Side-chain replacements in a minibinder against a Desulfovibrio ADP-ribosylglycohydrolase family protein

The binder covers a largely helical surface on its target, an ADP-ribosylglycohydrolase family protein from Desulfovibrio aminophilus. Aromatic and aliphatic side chains make up much of this surface, with a cluster of charged residues beside them. The 93-residue binder meets it mainly through helices 2 and 4. All structures and effects described here come from a predictive model, not from measurement, and real binding may differ.

Target sequence: MYGAIIGDLAGSQYERHNYLSTDFPLLDERSFFTDDTVLTVATAEAMLTDRDFAAAYRKWAGKYPGRGYGPMFRLWAGNPDMGPYGSPGNGAAMRVSPIPFLMRGGGVWDMIVMAGSSAKVTHNSKEGEDCAAYLAMTIWFCLHGEDGLGLWRPLEPVSEL

Starting binder sequence: DKELKKLTDKFLKHLKKVANKKKPTQKDYFNLFFSLYRVIKELDSIKEKQGKDAFKKELNKFFSKVFSDKDFKKLPKELQKFLKDVYDLYANQ

Computed backbone of the complex, before any changes:
Amino acid sequence: MYGAIIGDLAGSQYERHNYLSTDFPLLDERSFFTDDTVLTVATAEAMLTDRDFAAAYRKWAGKYPGRGYGPMFRLWAGNPDMGPYGSPGNGAAMRVSPIPFLMRGGGVWDMIVMAGSSAKVTHNSKEGEDCAAYLAMTIWFCLHGEDGLGLWRPLEPVSEL
Amino acid sequence: DKELKKLTDKFLKHLKKVANKKKPTQKDYFNLFFSLYRVIKELDSIKEKQGKDAFKKELNKFFSKVFSDKDFKKLPKELQKFLKDVYDLYANQ
Repeated sequence: MYGAIIGDLAGSQYERHNYLSTDFPLLDERSFFTDDTVLTVATAEAMLTDRDFAAAYRKWAGKYPGRGYGPMFRLWAGNPDMGPYGSPGNGAAMRVSPIPFLMRGGGVWDMIVMAGSSAKVTHNSKEGEDCAAYLAMTIWFCLHGEDGLGLWRPLEPVSEL
Repeated sequence: DKELKKLTDKFLKHLKKVANKKKPTQKDYFNLFFSLYRVIKELDSIKEKQGKDAFKKELNKFFSKVFSDKDFKKLPKELQKFLKDVYDLYANQ
């Protein structure tokens, strides 16, 4: 379950020349990590609680300021009245990994839609949402292999739109 | 309009590949589902810009094309049912 989160932390460790020296989770209080790591944890928390991605991203970014957040994200996170800012970048994809992992036991369509929803709170552009969905699908298919394509669960009703 | 037609053609191309291969690969299914996702997103964009009636009109047009495609009946039965369930999900909203 935590493999994708640990992988993100290990990657940031090499990029920043910082080292996480514990034998346990790399998320201890003395770790240096990027905005991608912080927001990945926020995605995981949202998935495990109420799926309010916007609230989770703002909360976790507030806990760990100065981790390399882009200027539009910082403005959005600090202003609860601000709506999504339509970024076409890949930032939403960089935080998406908990979704295919946590939804591994369900159908692919519900997973894709959830991945898009996590991106939409900031990156509500065609390119930004597609990038997140594409990476989520890549991870999901890697987790399932060729024989894992028993994918066609009945869809849940869409009540929130 | 032109974007939706382009995305529809891509989806039908991937549908044809899955329908006519003896053992479609993981990549073939990936491309099918991702192209479907992009069609649904474009329909959602139409809903935002032109309203619910335009959305329903284009949704019905897209799925009529899918269900009448000669390769649709060649798909695994579970995939045929899945595509019908996706239609029903969005048509009722």

Every replacement is in the binder, and each variant is compared with the parent sequence, meaning the best design up to that point.

1. Y29K puts a lysine on helix 2 where Tyr29 lies against the target's Phe141 and Trp152. The variant is predicted to bind worse and is dropped. It has no reliable pose, but a flexible, charged side chain is probably a poor substitute for a ring among aromatic neighbours.

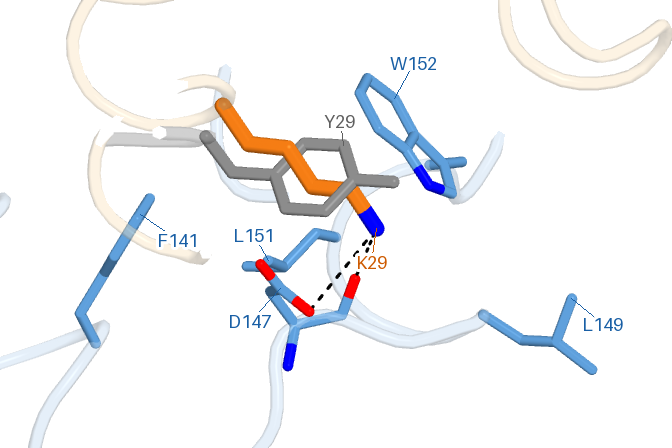
Y29K near target Phe141 and Trp152, with the old side chain in gray, the new one in orange and target residues in blue. Dashes in these pictures mark polar contacts in a single prediction; the text goes by what most predictions agree on, which may be fewer bonds.

2. K41D reverses a charge on helix 2. Lys41 forms salt bridges with target Glu129 and Asp130 and hydrogen bonds to the backbone of target Lys126. Predicted binding is worse, so the parent sequence stays. The aspartate cannot be placed with confidence, though it would presumably be repelled by the carboxylates that lysine pairs with.

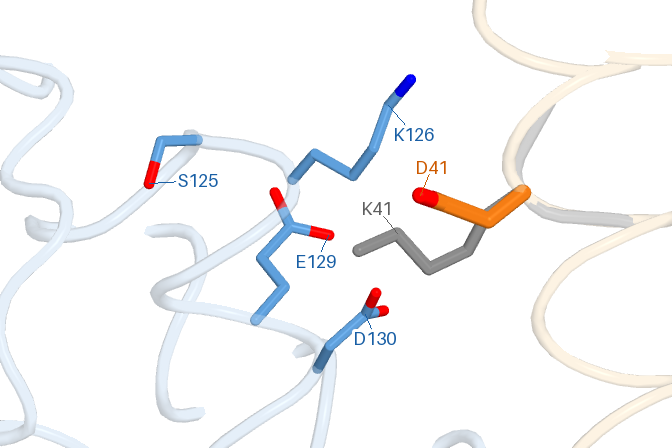
K41D laid onto the parent's pose, beside target Lys126, Glu129 and Asp130.

3. L36W, I40K and E78L come together. Binder Leu36 and Ile40 both rest on target Trp109, while Glu78, on helix 4, touches and hydrogen bonds to target Trp152. This combination is predicted to bind worse and is set aside, its pose uncertain. Bulk or charge beside Trp109 could be responsible, as could the loss of the hydrogen bond.

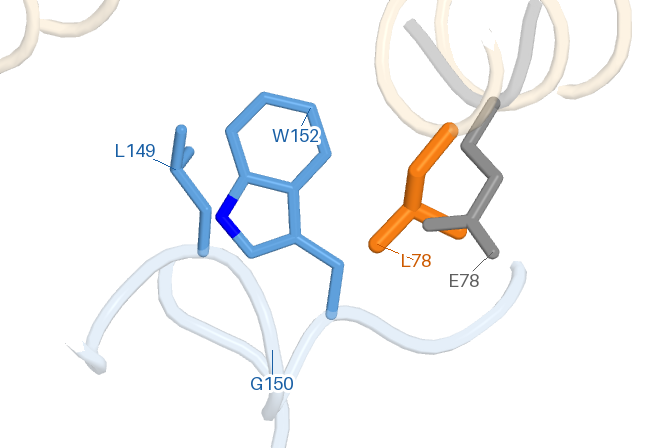
E78L with target Leu149, Gly150 and Trp152.

4. Q26V, E78H and D85L replace three polar side chains. Binder Gln26 leans on target Phe141 and hydrogen bonds to the backbone there and at Gly145. Binder Glu78 engages target Trp152, and binder Asp85 only grazes target Pro154 and Leu155. The variant is predicted to bind about as well as the parent sequence, which is retained. Without a dependable pose, harmless replacements cannot be told from ones that offset each other.

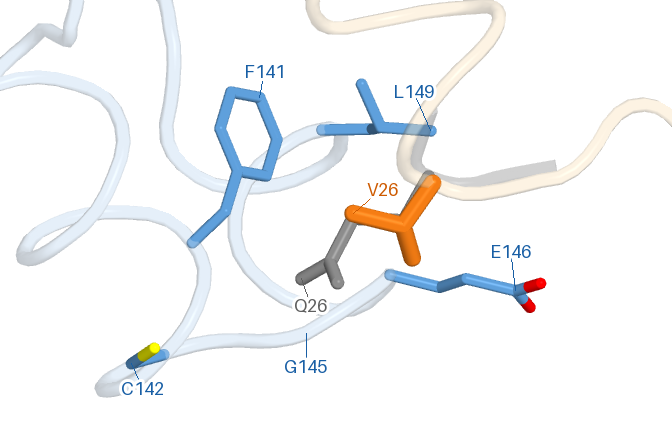
Q26V with target Phe141, Gly145 and Glu146.

5. F34V shrinks a helix 2 side chain whose ring spans target Asp130, Ala133, Tyr134 and Met137. The prediction is for worse binding, and Phe34 stays. No clear pose emerges, but valine is probably too short to cover that stretch, and its branched shape is less suited to a helix.

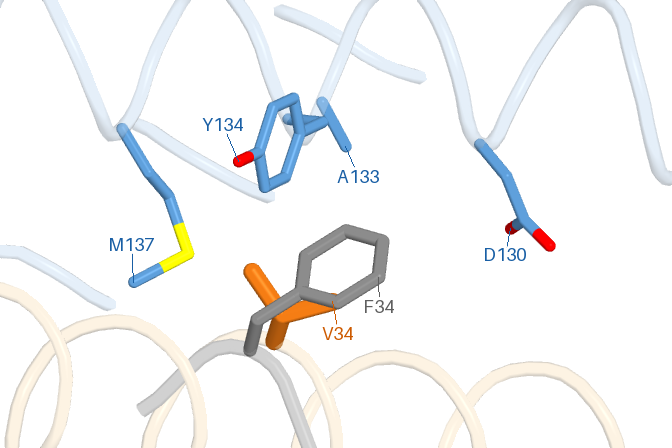
F34V facing target Asp130, Ala133, Tyr134 and Met137.

6. I40M exchanges one hydrophobic residue for another on helix 2, where Ile40 sits against target Trp109. This variant is predicted to bind far better and becomes the parent sequence. Met40 keeps Trp109 and also reaches target Leu161, while binder Phe30 loses touch with target Thr138. The longer, unbranched side chain likely adapts more easily to the tryptophan and its surroundings.

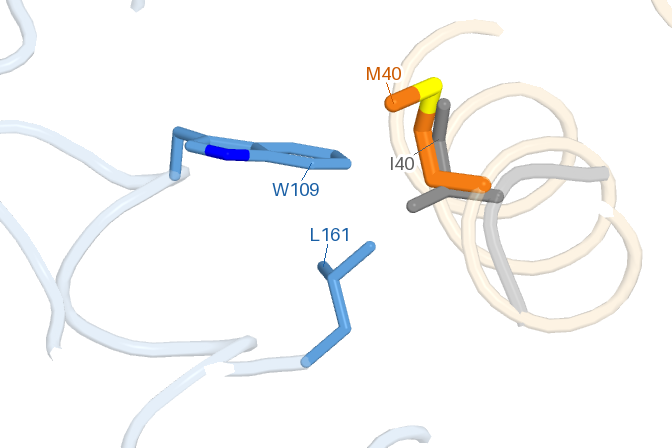
I40M with target Trp109 and Leu161.

7. F30I, P76L and E78D alter helix 2, a loop and helix 4, respectively. Binder Phe30 covers target Tyr134, Met137 and Phe141, binder Pro76 has no lasting contact with the target, and binder Glu78 rests on target Trp152. Together they are predicted to make binding far worse, and none is kept. The pose is unresolved. Losing the ring at position 30 is a plausible cause, but it is not tested alone.

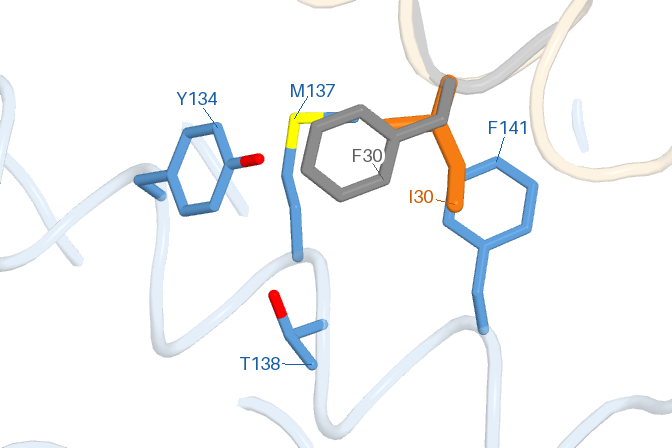
F30I overlaid on the parent's pose, with target Tyr134, Met137 and Phe141.

8. F34Y, R38Y and D44K all fall on helix 2. Phe34 lies across target Asp130, Ala133, Tyr134 and Met137. Binder Arg38 forms a salt bridge with Asp130, and binder Asp44 forms one with target Lys120 while touching target Leu161. The variant is predicted to bind much worse and is discarded. Its geometry is uncertain, but giving up both charge pairs and adding a hydroxyl at a mostly nonpolar contact could each contribute.

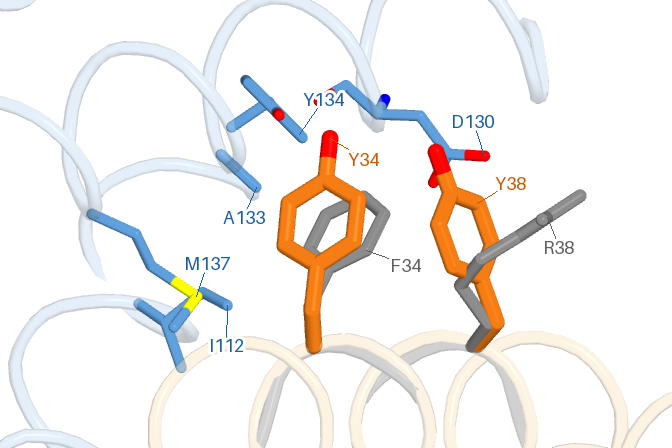
F34Y and R38Y superimposed on the parent's pose, near target Asp130, Tyr134 and Met137.

9. Y37R introduces a positive charge in the middle of helix 2, where Tyr37 nestles against target Trp109, Ile112 and Ala133. Binding is predicted to be far worse, leaving the parent sequence unchanged. There is no trustworthy pose to inspect. In this particular sequence, arginine apparently fails to make up for the packing of the ring.

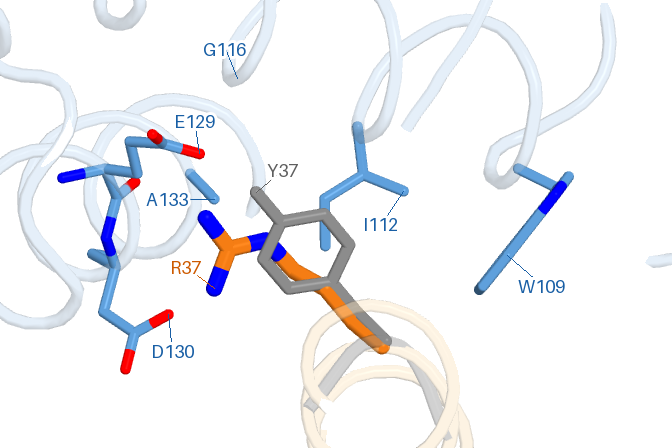
Y37R placed on the parent's pose, among target Trp109, Ile112, Asp130 and Ala133.

10. Y90Q removes a ring from helix 4. Tyr90 hydrogen bonds to target Trp109 and lies against both it and target Leu161. With glutamine here the design is predicted to bind far worse, so tyrosine remains. The new contacts are undetermined. Glutamine can also hydrogen bond, which suggests that the ring's reach or broad face is what matters.

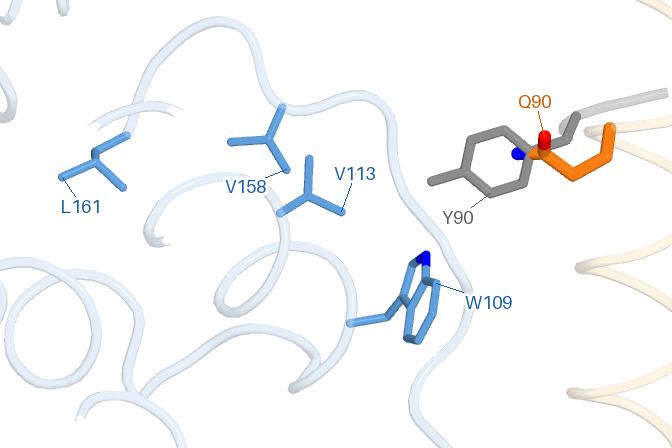
Y90Q with target Trp109, Val113, Val158 and Leu161.

11. Y37R is now combined with K41R and F82L. In the parent sequence, Tyr37 contacts target Trp109, Ile112 and Ala133, Lys41 pairs with target Glu129, and Phe82 on helix 4 meets target Trp109 and Trp152. The variant is predicted to bind better, and all three replacements carry forward. Arg37 keeps the tyrosine's partners and adds a salt bridge to target Asp130. Arg41 holds Glu129, lies along target Lys126 and hydrogen bonds to the backbone of target Asn124. Leu82 touches target Leu155, binder Val86 gains Trp109, and binder Met40, Asp44 and Tyr90 all leave target Leu161. Since Y37R alone fares so poorly on the same parent, one or both companions probably let the binder settle in a way that accommodates it.

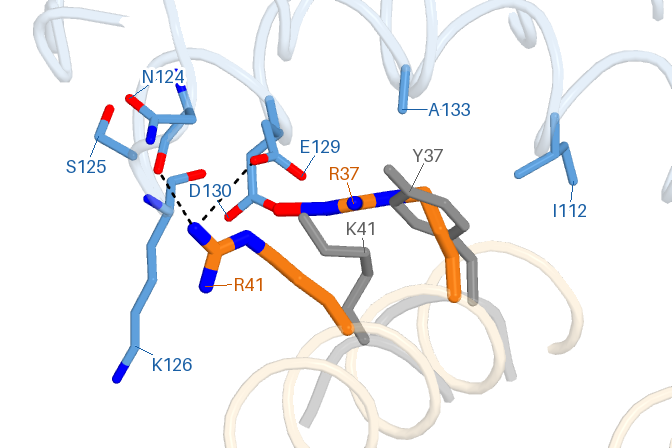
Y37R and K41R with target Asn124, Lys126, Glu129 and Asp130.

12. S64D adds a negative charge to helix 3, where Ser64 makes no persistent contact with the target. Predicted binding is essentially unchanged, and the replacement is not adopted. The aspartate finds no steady partner either, as expected for a position away from the interface.

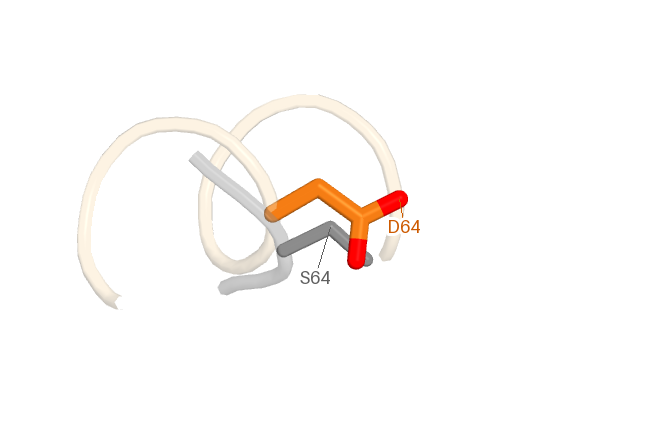
S64D, with no target residue near enough to draw.

13. K23M, R37Y and L89I include a return to tyrosine at position 37. Binder Lys23, in a loop, has no regular target partner. Binder Arg37 bridges to target Asp130 and touches target Trp109, Ile112 and Ala133, while Leu89 on helix 4 meets target Leu155. The result is predicted to bind worse, and the parent sequence stands. Met23 stays free and Ile89 keeps Leu155, but Tyr37 retains only the nonpolar partners. Binder Arg41 loses its hydrogen bond to target Asn124, although binder Glu48 gains a salt bridge to target Lys120. The lost pairing with Asp130 is a likely cause, though it is not isolated.

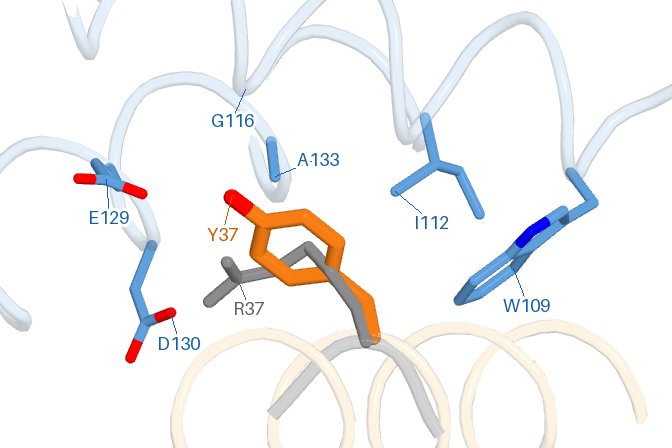
R37Y with target Trp109, Ile112, Asp130 and Ala133.

14. F33K places a lysine on helix 2 where Phe33 contacts target Val108 and Leu151. This design is predicted to bind far worse and goes no further. The binder takes a different pose, with Lys33 hydrogen bonding to target Thr37. The shift suggests that the original hydrophobic site does not readily accept a charge.

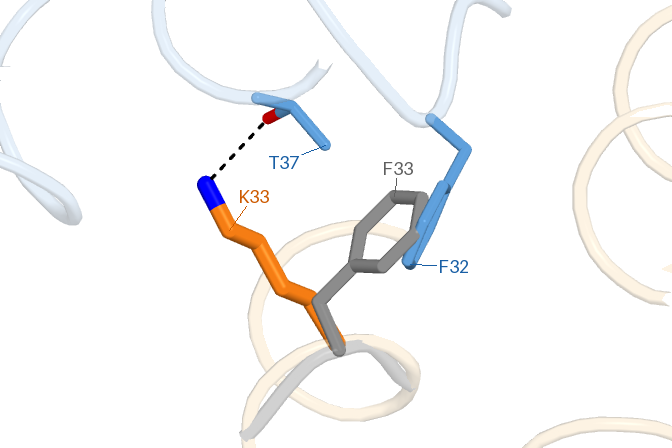
F33K with the parent binder laid onto the variant's pose, near target Phe32 and Thr37.

15. L89Q makes a helix 4 position polar where Leu89 lies against target Leu155. The variant is predicted to bind far better and is kept. Gln89 only brushes target Trp109 and Asp110, and binder Leu82 also loses Leu155. These contacts do not explain so large a gain, although a polar side chain may suit a partly exposed edge of the interface.

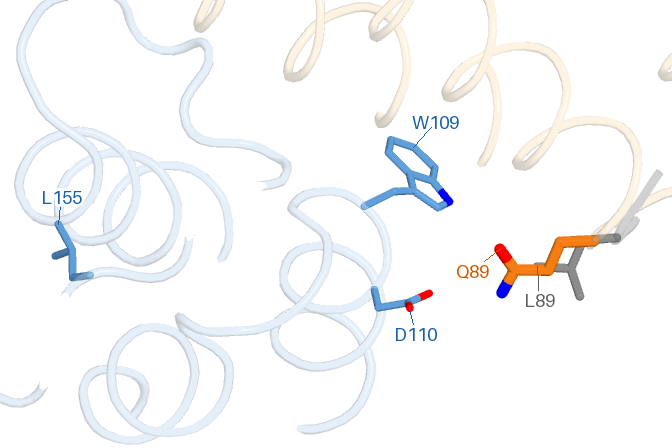
L89Q with target Trp109, Asp110 and Leu155.

The best design overall is variant 15, which carries Y37R, I40M, K41R, F82L and L89Q. It is predicted to bind far better than the starting design, and its interface is modelled with confidence.

Final binder sequence: DKELKKLTDKFLKHLKKVANKKKPTQKDYFNLFFSLRRVMRELDSIKEKQGKDAFKKELNKFFSKVFSDKDFKKLPKELQKLLKDVYDQYANQ

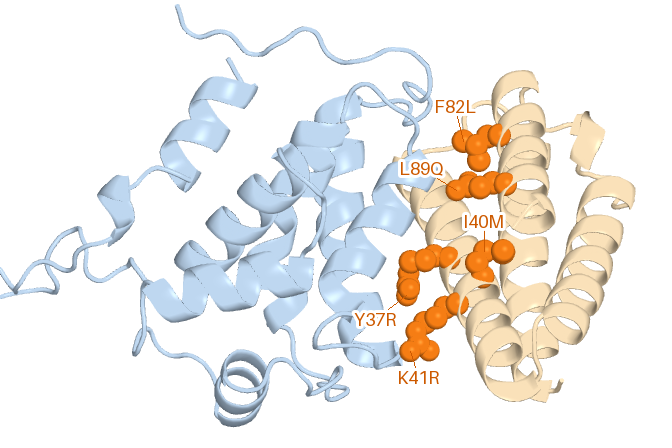
The final complex, with the target in pale blue, the binder in pale orange and side chains that differ from the start as orange spheres.

The predictions favor a binder whose helix 2 matches both the hydrophobic and the acidic parts of this surface. Aromatic rings at binder positions 29, 30, 33 and 34 cover target Val108, Tyr134, Met137 and Phe141, with single replacements supporting all but position 30. Target Trp109 is best surrounded by largely nonpolar side chains, here binder Leu36, Met40, Val86 and Tyr90, and the evidence is clearest for the flexible methionine and the tyrosine.

Opposite target Glu129 and Asp130, the predictions favor positive charge at binder positions 37, 38 and 41, although Arg37 succeeds only in designs that also carry Arg41 and Leu82. At binder position 89 they prefer glutamine to leucine. They argue against lysine in place of the rings at 29 and 33, a small side chain at 34, an acid at 41 and glutamine at 90.